The target is shikimate dehydrogenase (NADP(+)) from Planctomycetota.

Target sequence: MTSPALQEIIALLGCPAAGNPAQYLFERAFEAAGLDWRFLTLDVTPDRLADAINGANAMGFRGCLLSGPLRAAALPMVASSSPAATFSAAVSLIQPQPSGLMGHMTDGRGAVEALRAHIDPANAHVLIIGAGAAARATAVELSLARVAQILVCDRTPDRAASLVASLQALDGAPAAVLQWDASAEVPPQVGIVIFAVPASGPKPAVALTGIRSDLVVADFALVTQPSPVVAYAIKHGACAIDGLEIHCEKTAIDFQTLTGIEPDTDLLREALDEFLNA

Starting binder: MSFADALKSVDFPKETKEKVLSFFKEKFGDDDDDDDDDDDEKKEEIAEALKNALKDNPDDLHYFSIQFLIYSPPEKLPKAKEFLKGLTKSIEKE

The two are predicted to dock like this:
């Protein structure tokens, strides 16, 4: 006997939406979970975003993922937001709740879960390169995970200082700025380095020559070839966490948040590899 | 932003949860009243309820504390930090 013919919908709202792997990953996970759900990939301009979110909610969509350009704009369009979404001022995932729409920012949780497969982040000293929304979301999740210290390095000094000030206001993990070109070496106490900057953009001196073999190095860059950072880390014997691994952990968190089912991250990695190499 | 979301993982009796939510909306939330004055009795009641809910798991206290500060308006942060300092000290005495 078939279940009632009720099909649930999740959407990616993007600007642009094309090329985003989310539909492919979610539909593979739906099939594996036995869910008769659909994932739609939809272009939405920022000036129509409120209409799109309200329309999806009115039509009973189970949730929306948002591409990077829409994430800051979505924050005032939700009724409530997670601590990470609030702290980073960005929403990557909208979840309908009885009390209204809830905004989440799951990039940081994805990074921390990827780290946990390799190292317990508790009591670790972490260097974050970048101070954008993904860096901010990762920093607050690391503070929640009880890291011992967060150093922030960004090409724009005011952005690094702003993130550090925000972290210091939480009385969580101690935070400080590491100046962009202060040293070619990762400080000796640091065991984890996280890159939350564009794959092709400028890198600080520590990224070019300073990676030690005892580091865990994570790079958000979602690229088909190992990013220059990941390639360098592997060459020098460090533990490297690529952007595919982080993206799969983030996708698993999003999937579980909207469906209540924990997906198989190996399946997600396989699907992501297929999507990116097609 | 909602203090209710910070309290989701805290296991209160229903009546106590409503009192906690009402107090936090009044003192730290969107319904801001500049008067931070003479609710010391309520503050002590709320602190005791939080202590009892949070004392058994150090991770719960940690998560609550950081979330509470994230949701606090910047002008309320000194008061929020003082409240958390008192709560933490009270729990650590146990």

All structures and changes in binding described here come from computation, not measurement.

## Step 1: L69H

Q: What happens when L69, in the binder's helix 4, becomes histidine?

A: Predicted affinity falls, so the starting design remains the template, the best design so far. L69 rests against target L170 and D171, whereas the variant cannot be placed reliably on the target. A polar ring is probably a poorer partner for L170 than leucine is.

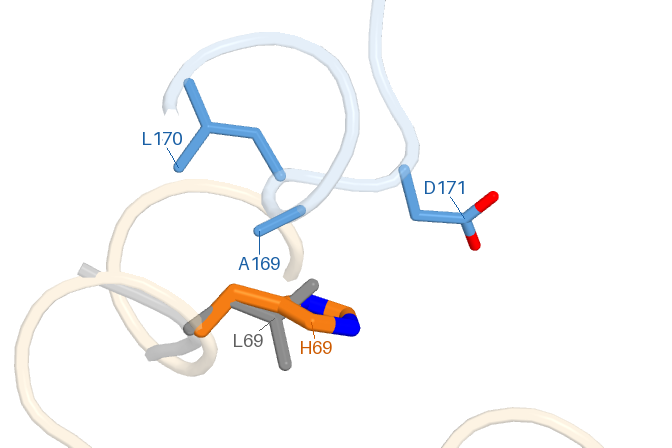
L69H beside target A169, L170 and D171, with the old side chain gray, the new one orange and target residues blue. Each close-up shows one of several predicted models, with close polar atoms joined by dashes; only those that persist from model to model count as bonds in the text.

## Step 2: D11E

Q: Does D11E, in a binder loop, make a difference?

A: It is predicted to strengthen binding and enters the template. D11 has no lasting contact with the target, while E11, longer by a methylene, just grazes target P83. The extra reach may contribute, though so faint a contact is a thin explanation.

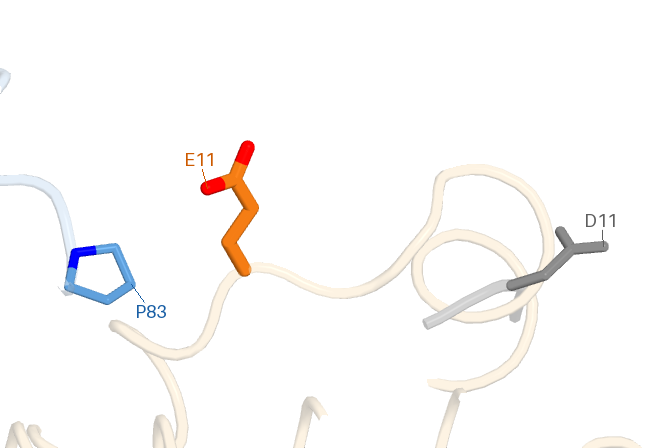
D11E near target P83, with the old binder laid onto the new pose.

## Step 3: P58E

Q: How does P58E fare in the binder's helix 4?

A: Predicted affinity is about the same, and the template keeps P58. The proline's backbone hydrogen-bonds to target R146, which E58 only brushes. Despite their opposite charges, no steady salt bridge forms between them.

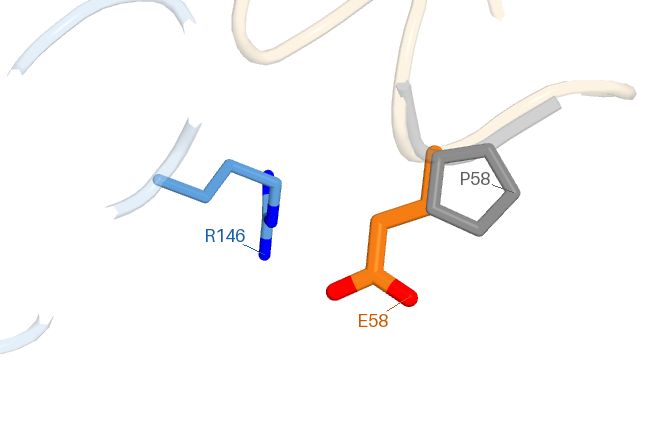
P58E with target R146.

## Step 4: Y71F and S72T

Q: What comes of pairing Y71F in the binder's helix 4 with S72T in the adjoining loop?

A: The pair is superior by the score, and both are carried forward. Y71 hydrogen-bonds to the backbone of target S81 and lies against P83 and T86. Lacking the hydroxyl, F71 gives up that bond, but it keeps the packing and adds target S82. Neither S72 nor T72 steadily touches the target. Better seating of the ring is a plausible cause, but neither replacement is tested alone.

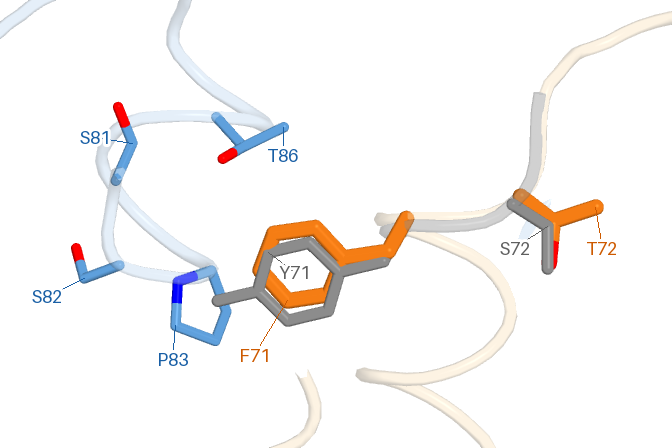
Y71F and S72T with target S81, S82, P83 and T86.

## Step 5: Y63R

Q: Y63R trades an aromatic ring for a long, positive side chain in the binder's helix 4. What follows?

A: Predicted affinity rises, and R63 joins the template. Both residues lean on target L144, arginine presumably through its nonpolar stem. Meanwhile, binder H62 loses its hydrogen bond to the L144 backbone. These contacts do not account for the gain.

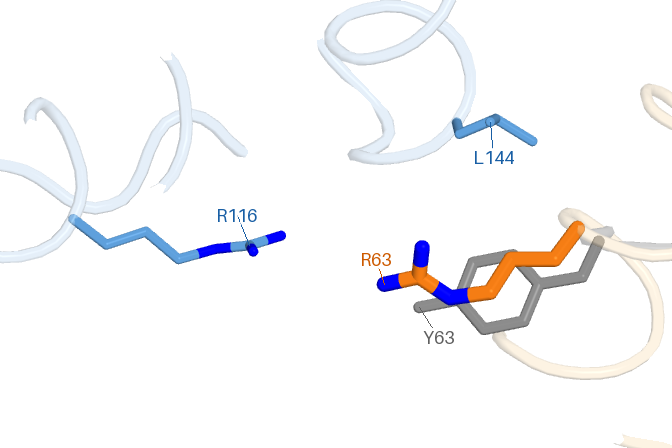
Y63R with target R116 and L144.

## Step 6: M1L and I70D

Q: What is the effect of M1L at the binder's N-terminus together with I70D in helix 4?

A: Predicted affinity is far lower, and both are discarded. In the template, M1 touches target S80, and I70 nestles among target P83, T86, F87 and L170. The variant has no dependable bound arrangement. Burying a charge in that largely nonpolar patch is the likely problem, although a cost from M1L cannot be excluded.

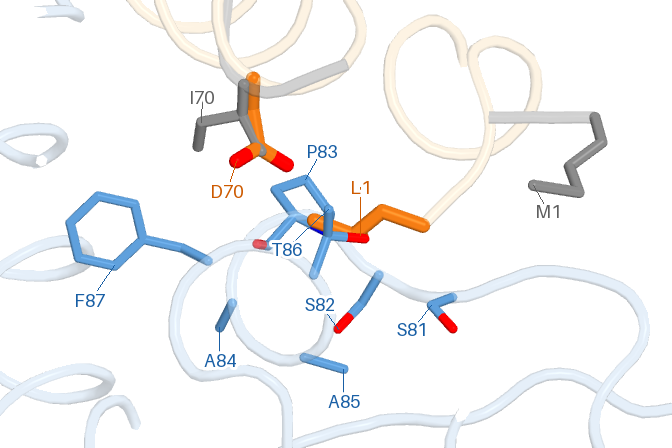
I70D and M1L, with the variant laid onto the earlier design's pose, beside target S81, S82, P83, A84, A85, T86 and F87.

## Step 7: K81M

Q: What does K81M do in the binder's helix 5?

A: It is expected to hurt greatly, so K81 stays. The lysine hydrogen-bonds to the backbone of target A169 and lies against D171, forming a salt bridge. With methionine, the binder's placement becomes uncertain. Methionine is similar in length but can make neither polar interaction, which suggests that the charged tip is what matters.

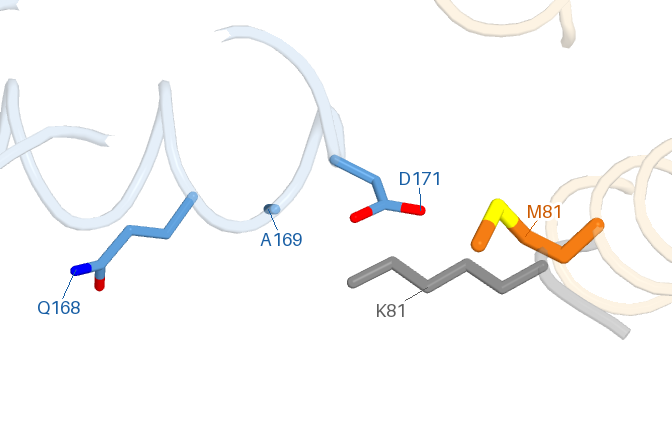
K81M with target Q168, A169 and D171.

## Step 8: H62Q and L69F

Q: How do H62Q and L69F, both in the binder's helix 4, perform together?

A: The variant is inferior by the score and is dropped. H62 hydrogen-bonds to the backbone of target S143 and packs against L144 and R146, while Q62 only hydrogen-bonds to R146. F69 keeps the leucine's contact with target L170 and adds D171. Elsewhere, binder P58 loses its bond to R146, though binder D59 and M1 gain packing against target R146 and T86, respectively. Losing the histidine's contacts may explain the result, but the two effects cannot be separated.

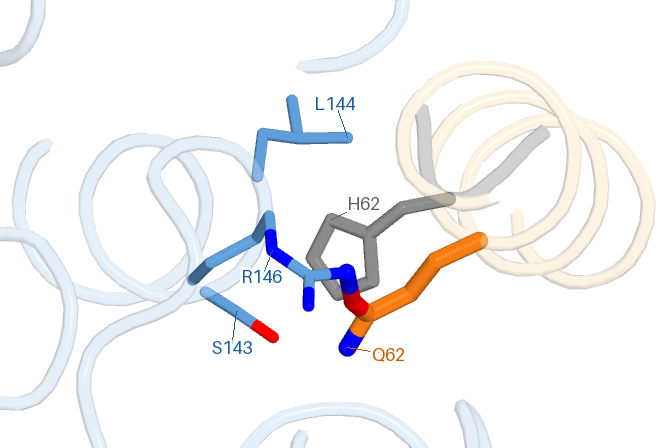
H62Q with target S143, L144 and R146.

## Step 9: I70T

Q: What if binder I70 becomes the smaller, polar threonine?

A: The replacement is predicted to weaken binding, and the template is unchanged. T70 still meets target P83 and T86 but loses F87 and L170, and binder I66 also parts from L170. A hydroxyl appears ill suited to these hydrophobic residues, though reduced size could also matter.

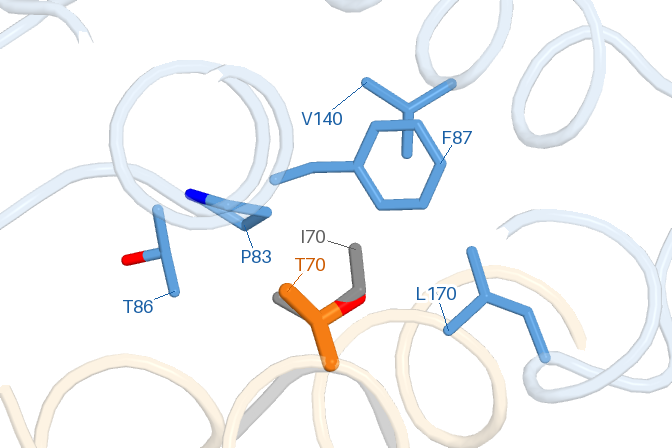
I70T with target P83, T86, F87, V140 and L170.

## Step 10: I70V

Q: How does I70V compare with the template?

A: Predicted affinity holds roughly steady, and I70 is retained. Like isoleucine, V70 contacts target P83, T86, F87 and L170. Valine and threonine have nearly the same shape, so polarity is the likelier reason for the loss in step 9.

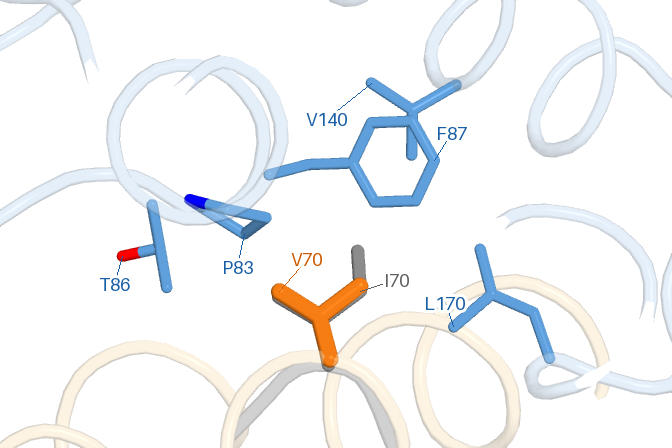
I70V with target P83, T86, F87, V140 and L170.

## Step 11: R63I

Q: R63I puts a branched, nonpolar residue in the binder's helix 4. What is the result?

A: Predicted affinity falls sharply, so R63 remains. Arginine packs against target L144, which isoleucine hardly reaches. Since tyrosine also makes this contact, the position seems to need reach more than hydrophobicity alone.

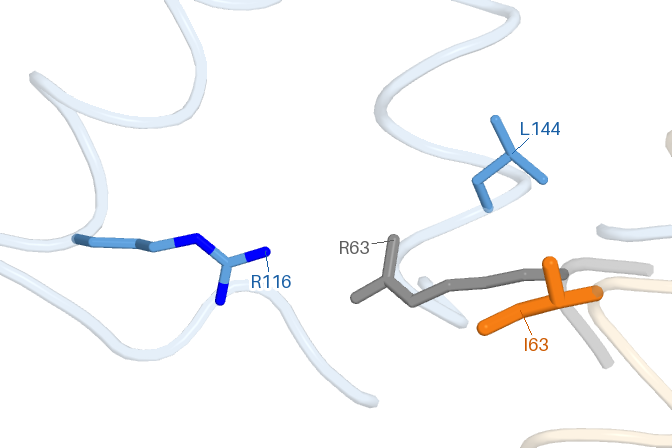
R63I with target R116 and L144.

## Step 12: L84N

Q: How does the binder respond to L84N in helix 5?

A: Predicted affinity is higher, and the variant becomes the template. Neither residue holds a contact with the target, but binder E11 now settles against target P83, and binder L69 against target D171. The benefit may be indirect, through a small shift in how the binder sits.

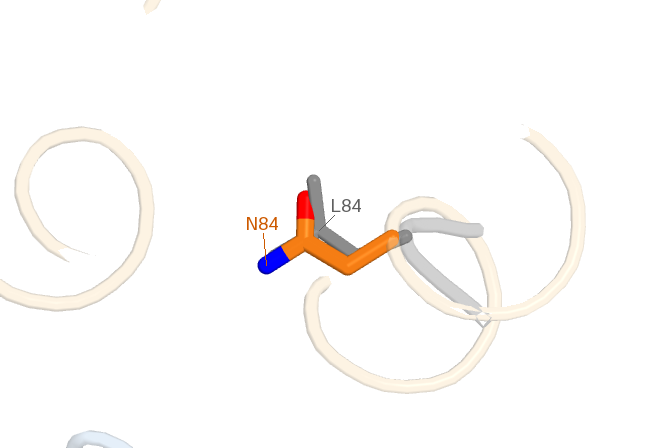
L84N, with no target residue close enough to be drawn.

## Step 13: A49F

Q: What does the added bulk of A49F do in the binder's helix 3?

A: It is expected to help and is kept. Neither A49 nor F49 consistently touches the target, so the contacts leave this gain unexplained.

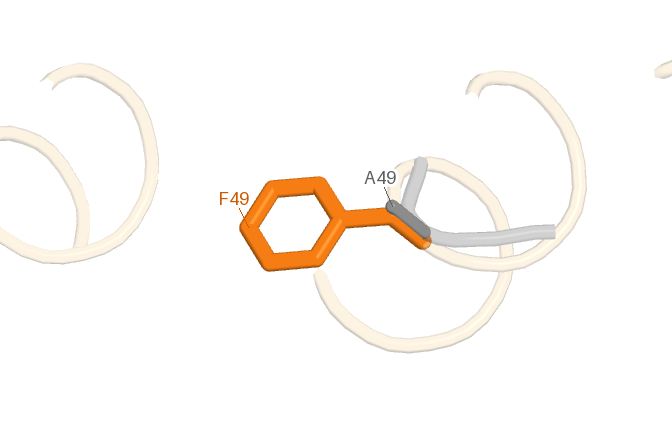
A49F, with no target residue near enough to show.

## Step 14: H62T

Q: What happens when binder H62 becomes threonine?

A: The replacement is predicted to weaken binding greatly and is rejected. T62 still touches target R146 but loses the histidine's packing against L144 and its hydrogen bond to the S143 backbone. As in step 8, binder P58 loses its bond to R146 while binder D59 gains packing there. The histidine ring seems to combine packing and hydrogen bonding in a way that neither threonine nor glutamine reproduces.

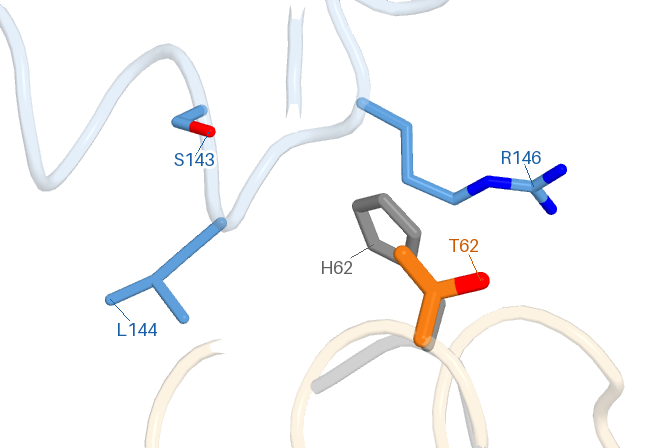
H62T with target S143, L144 and R146.

## Step 15: S65R

Q: What does S65R bring to the binder's helix 4?

A: The variant is about level by the score, so S65 stays. The serine has no stable target contact, whereas R65 lies against target D171 and forms a salt bridge with it. Binder N84 also gains a hydrogen bond to D171, but binder K81 loses its packing and salt bridge there. The new pairing apparently just displaces the old one.

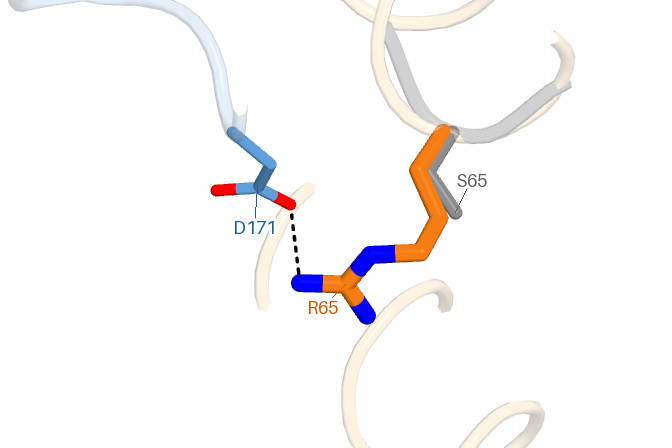
S65R with target D171.

## The resulting design

The best design is the template from step 13, carrying D11E, A49F, Y63R, Y71F, S72T and L84N. Its predicted affinity is far higher than that of the starting binder, and its interface is modelled with confidence.

Final sequence: MSFADALKSVEFPKETKEKVLSFFKEKFGDDDDDDDDDDDEKKEEIAEFLKNALKDNPDDLHRFSIQFLIFTPPEKLPKAKEFNKGLTKSIEKE

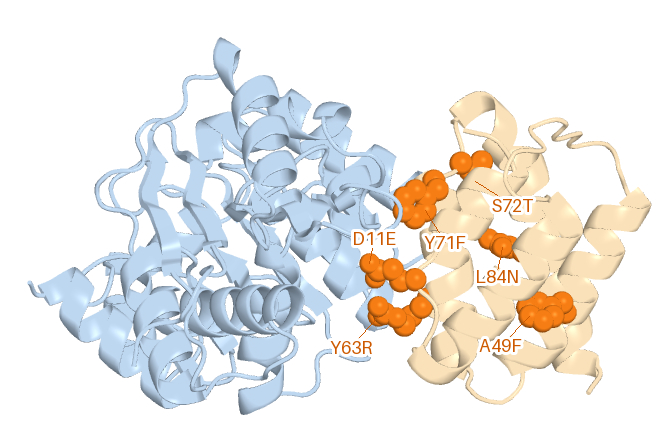
The whole final complex, with the target pale blue, the binder pale orange and side chains that differ from the start as orange spheres.

## What this target wants

The predictions favor a binder whose helix 4 lays nonpolar side chains across the target. Position 70 suits isoleucine or valine against target P83, T86, F87 and L170. Beside it, I66 and L69 cover target L170, and F71, adopted together with T72, covers target S82, P83 and T86.

Around this core, they favor binder H62 for the backbone of target S143, a long side chain such as R63 for target L144, and K81 for target A169 and D171. Binder P58 and D59 engage target R146, although position 58 tolerates glutamate. Binder E11, F49 and N84 are also preferred, for less evident reasons.

The predictions argue against polar or charged residues at binder position 70, histidine at 69, short branched residues at 62 or 63, and removing the charged tip at 81. Another positive residue near target D171 brings no expected gain when it only takes over the existing salt bridge.